# Side chain by side chain: a nanobody against a DUF2288 protein

A lone tryptophan, just past a serine-proline turn, stands out in this binding site on the DUF2288 domain-containing protein of Thiopseudomonas alkaliphila. Around it lie largely hydrophobic strands and helices bearing several charged residues.

The target sequence: MTQDVSTLYAQILGETAQISWQELEKFFAQGVLFSVDPALDLVAVAESIADDNKKQVSALMQQKKLYRLTDEEALNYQSNNQTLWAIVLSPWILVQNRSATPQ

The starting nanobody: DVQLVESGGGLVQAGGSLRLSCAASGFLVSASSMYWGRQAPGKGREWVSDIGTFITDNYYASSVKGRFTISRDNAKNTLYLQMNNLKPEDTALYYCVKEMILRGRLEYVWGQGTQVTVSS

Every structure and binding effect here is computed rather than measured. Each design makes one replacement in the parent, the best design so far. Numbering runs sequentially along each chain, with no antibody scheme.

## K98H

The nanobody's K98, in CDR3, forms a salt bridge with target E15. With histidine there, the design is a far poorer predicted binder.

No reliable binding pose emerges. Histidine is shorter than lysine and mostly neutral, so it probably cannot maintain the charge pair.

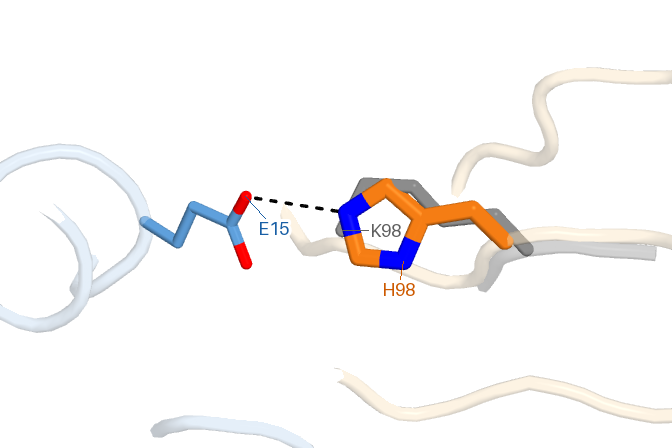
K98H beside target E15, with the old side chain gray, the new one orange and the target residue blue. These views use one predicted model apiece and draw its polar contacts as dashes; the text follows the consensus of the predictions, so the two can differ.

## T53N

In CDR2, T53 rests against target I49. Asparagine makes a better predicted binder, and this design becomes the parent.

The new side chain meets target P91, while binder S32, S33 and M34 gain hydrogen bonds to target S90. Binder L28 and I55 give up some contacts. An unbranched β-carbon may let the nanobody settle closer around the target's turn.

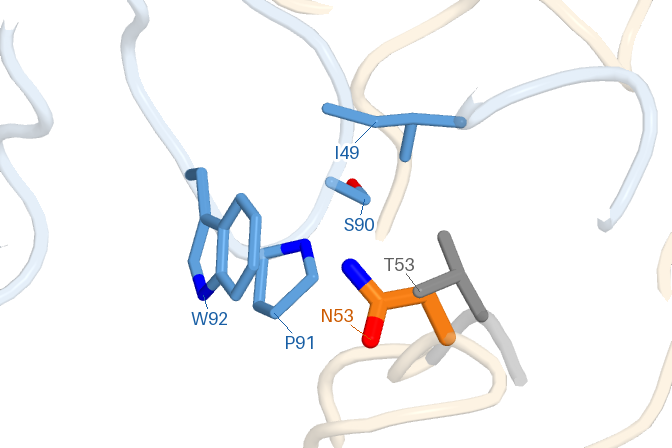
T53N with target I49, S90, P91 and W92.

## S33A

S33 in CDR1 touches target V88 and L89 and hydrogen-bonds to S90. Predicted binding is about the same with alanine, so the parent stays.

Alanine lies against target V88 and S90, and binder S32 loses its backbone bond to S90. The hydroxyl appears dispensable.

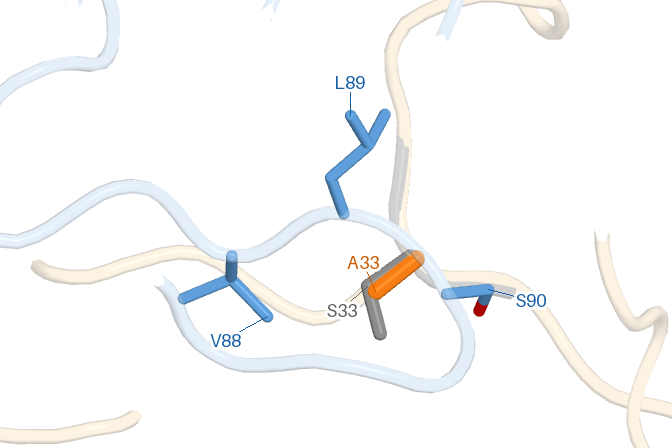
S33A with target V88, L89 and S90.

## F54I

CDR2's F54 spans target I49, D52, K54 and V57. Isoleucine gives a comparable predicted binder and is not kept.

It contacts target D52, N53 and K54, while binder N53 and I55 pick up target I49 and V57. These neighbors may compensate for the missing ring.

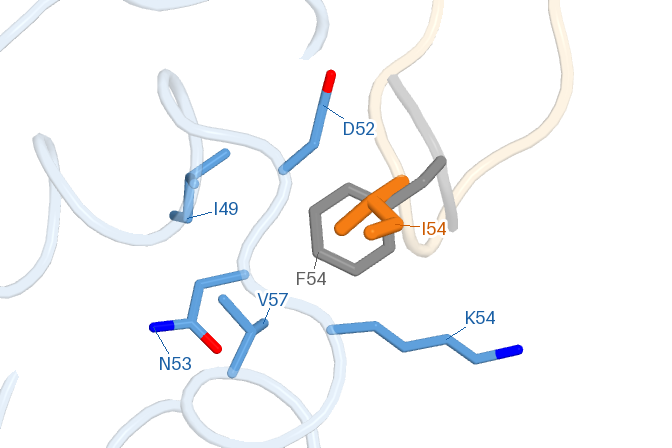
F54I among target I49, D52, N53, K54 and V57.

## M34S

M34 in CDR1 hydrogen-bonds to target S90 through its backbone. Serine leaves predicted binding essentially unchanged, and methionine stays.

The bond survives amid a few nearby contact changes, plausibly because it needs no particular side chain.

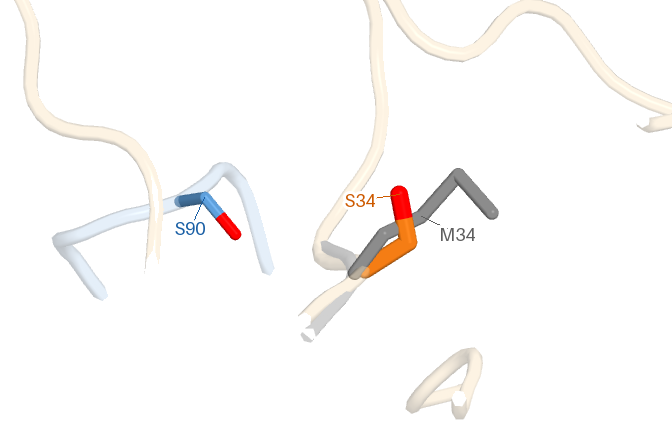
M34S beside target S90.

## S32V

CDR1's S32 shares a backbone-to-backbone hydrogen bond with target S90. The valine design is neither a better nor a poorer predicted binder, so the parent stands.

Valine touches target E15, and binder S33 gains a backbone bond to target V88, which may offset the one lost.

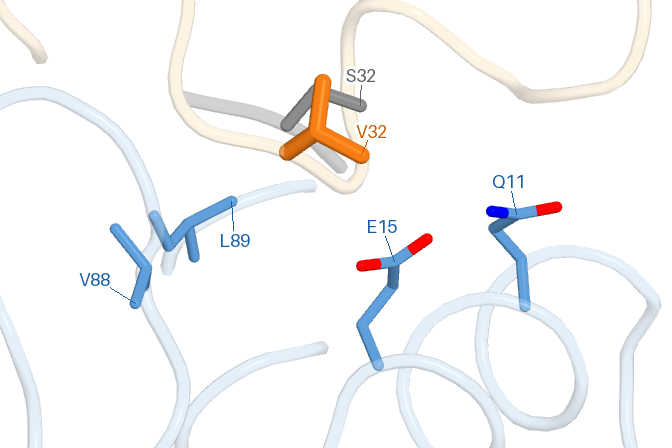
S32V with target Q11, E15, V88 and L89.

## S32H

Histidine now replaces the same serine, the backbone partner of target S90. The result is a poorer predicted binder and is set aside.

Histidine only grazes target V88, L89 and S90. Binder A31 loses target I12, and binder S33 loses target L89 and its bond to S90. Unlike valine, the bulky ring seems to disturb CDR1 without offering anything in return.

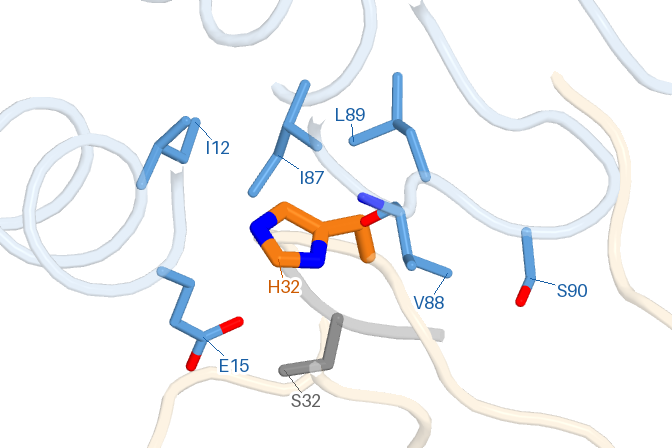
S32H with target I12, E15 and I87 through S90.

## E99L

E99 in CDR3 makes only glancing contact with target V88. Leucine yields a better predicted binder and is carried forward.

It nestles against target F27 and V88. Binder L106 gains contacts with target I19 and E23, and a hydrogen bond to target S90 passes from binder S33 to I51. This greasy patch probably suits a hydrocarbon better than a carboxylate, which is costly to remove from water.

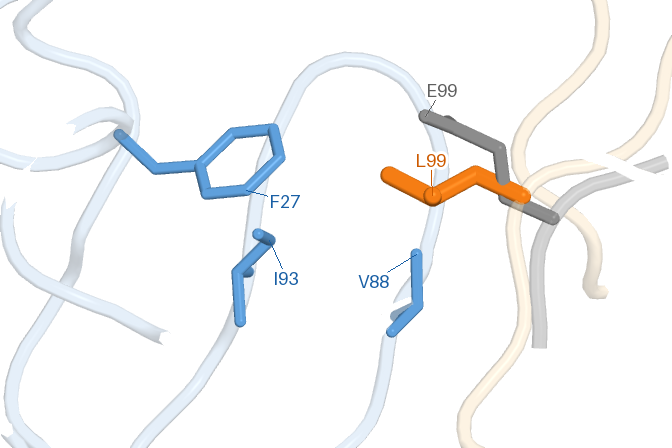
E99L with target F27, V88 and I93.

## F54I alongside L99

In the updated parent, binder F54 still covers target I49, D52, K54 and V57. Isoleucine again makes little difference to predicted binding, and phenylalanine remains.

The smaller residue keeps target D52 and K54, and its neighbors take over I49 and V57 as before, suggesting an adaptable patch.

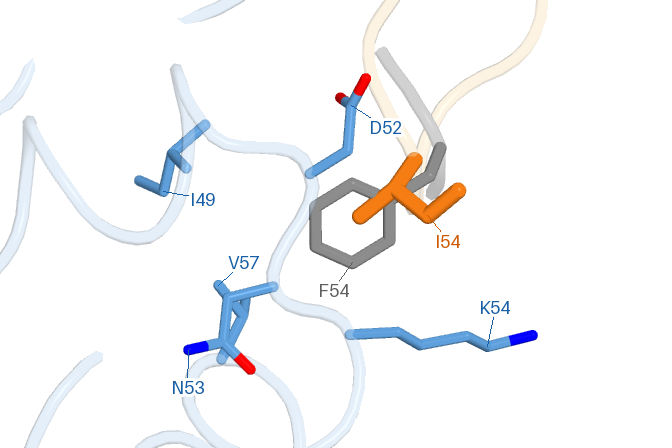
F54I with target I49, D52, N53, K54 and V57.

## I101F

CDR3's I101 sits on the target's strands, against A17, I19, A86 and V88. Phenylalanine produces a much poorer predicted binder, so isoleucine stays.

The ring touches the same four residues, and binder L106 loses its backbone bond to target E23. That hardly explains so large a drop, though the ring may be the wrong size or shape.

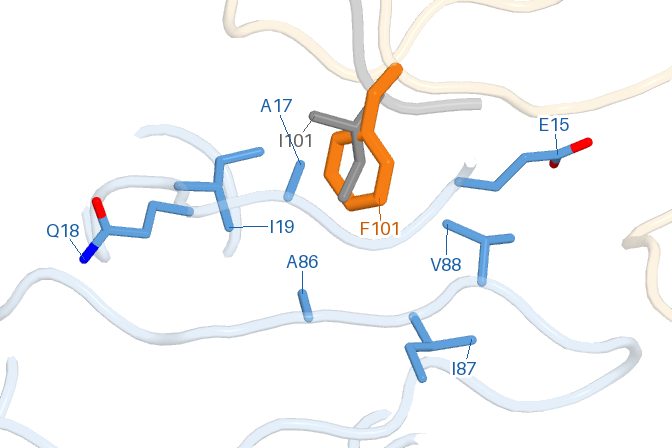
I101F with target residues including A17, I19, A86 and V88.

## L99V

Binder L99 bridges target F27 and V88. Shortening it to valine gives a poorer predicted binder, and leucine is retained.

Valine keeps only target V88, and binder L106 again loses its bond to target E23. Hydrophobicity alone seems insufficient without the reach to F27.

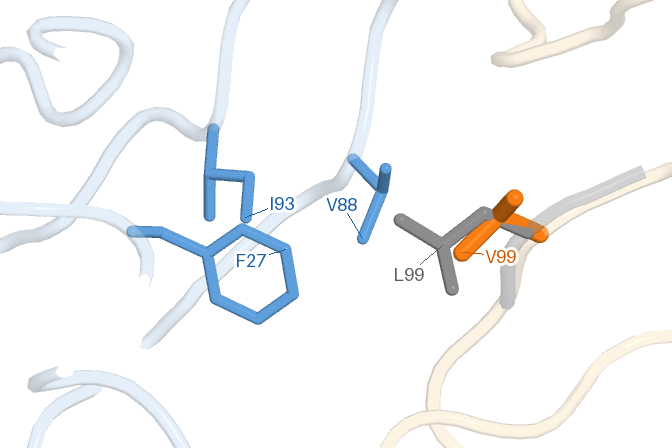
L99V with target F27, V88 and I93.

## T56G

T56 in CDR2 leans on target P91 and hydrogen-bonds to the site's tryptophan, W92. The glycine design is a poorer predicted binder and is dropped.

Glycine scarcely meets P91, the W92 bond disappears, and binder S32 and M34 lose their bonds to target S90. Lost side-chain contacts and a more flexible loop probably outweigh small gains nearby.

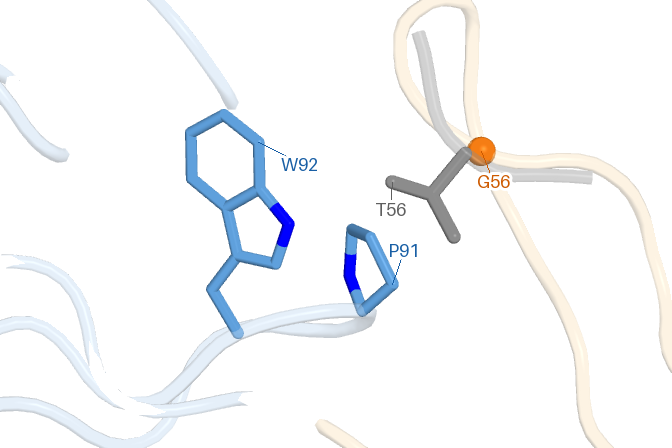
T56G beside target P91 and W92.

## S30Q

CDR1's S30 only brushes target L8, A50 and L89. With glutamine, the nanobody is a better predicted binder and becomes the new parent.

Q30 lies against target L8 and A50, hydrogen-bonding to the A50 backbone and to D51. Its extra length likely carries the amide to partners that serine cannot reach.

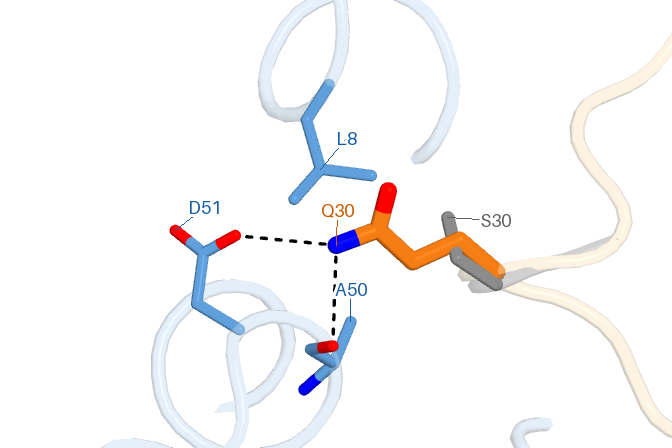
S30Q with target L8, A50 and D51.

## N53V

Binder N53 now contacts target P91 and W92. Replacing it with valine makes a far poorer predicted binder, so asparagine stays.

Valine merely skims target I49, S90 and P91, and the hydrogen bonds from binder S32 to target S90 and binder T56 to target W92 vanish. Valine and the original threonine are both β-branched, a shape that may fit badly here.

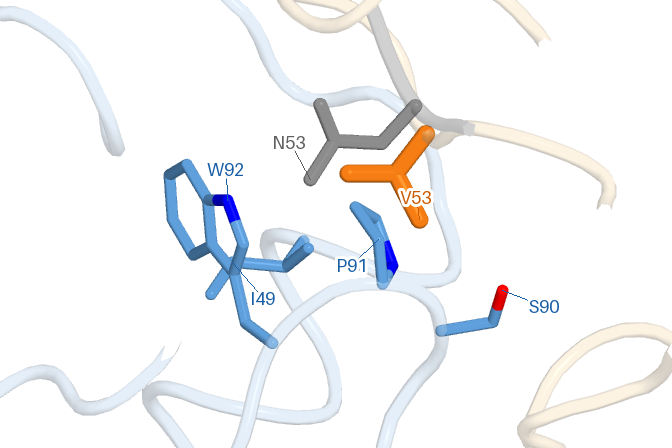
N53V with target I49, S90, P91 and W92.

## G52D

G52 in CDR2 lightly touches target S90 and P91. A poorer predicted binder results from aspartate, and glycine is kept.

Aspartate contacts target P91, but binder N53 and T56 lose it. Target S90 gains a bond to binder N53 and loses one to binder S32. The added bulk and charge may push the neighbors out of place.

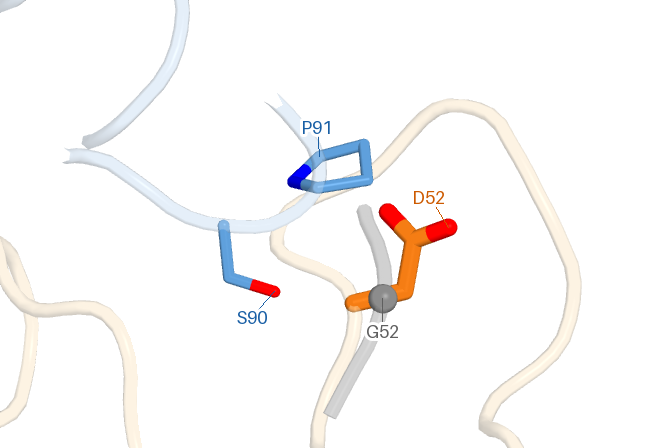
G52D beside target S90 and P91.

## L99F

Phenylalanine takes the place of binder L99, which rests on target F27 and V88. The design is about level with its parent as a predicted binder and is not adopted.

Both contacts persist while others shuffle, consistent with a position that accepts either hydrophobic residue long enough to reach F27.

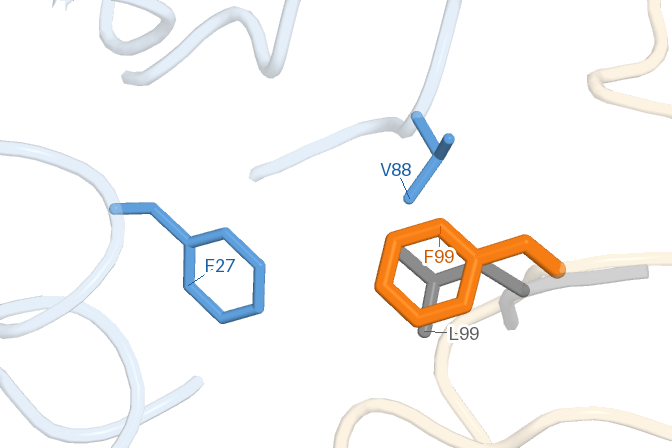
L99F with target F27 and V88.

## S30Q, T53N and E99L together

The best design in the series carries these three replacements and is a far better predicted binder than the start, with a confidently modelled interface.

Its sequence: DVQLVESGGGLVQAGGSLRLSCAASGFLVQASSMYWGRQAPGKGREWVSDIGNFITDNYYASSVKGRFTISRDNAKNTLYLQMNNLKPEDTALYYCVKLMILRGRLEYVWGQGTQVTVSS

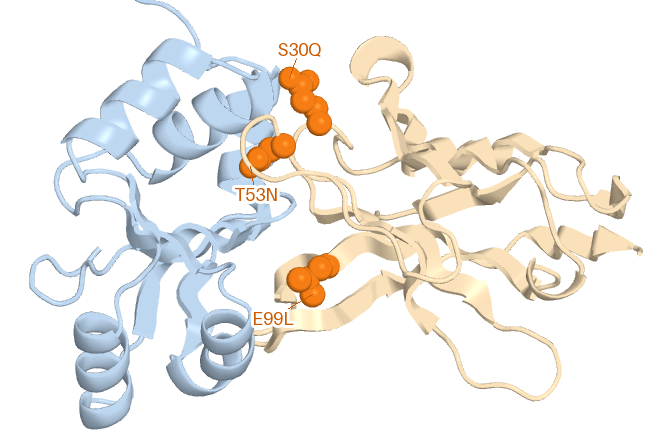
The final complex, with the target pale blue, the binder pale orange and the S30Q, T53N and E99L side chains as orange spheres.

## What this target wants from a binder

In CDR3, the predictions favor hydrophobic contact beside a charge pair: lysine at 98 for target E15, leucine or phenylalanine at 99 for target F27 and V88, and isoleucine at 101 on the strands. Around the target's S90, P91 and W92, they favor glycine at binder position 52, asparagine at 53 and a hydrogen-bonding threonine at 56. At binder position 30, they prefer glutamine, polar and long enough to reach target A50 and D51.

The nanobody tolerates S32V, S33A, M34S and F54I individually with little predicted change. The predictions argue against histidine at 32 or 98, aspartate at 52, β-branching at 53, glycine at 56, a short or acidic side chain at 99, and a phenyl ring at 101.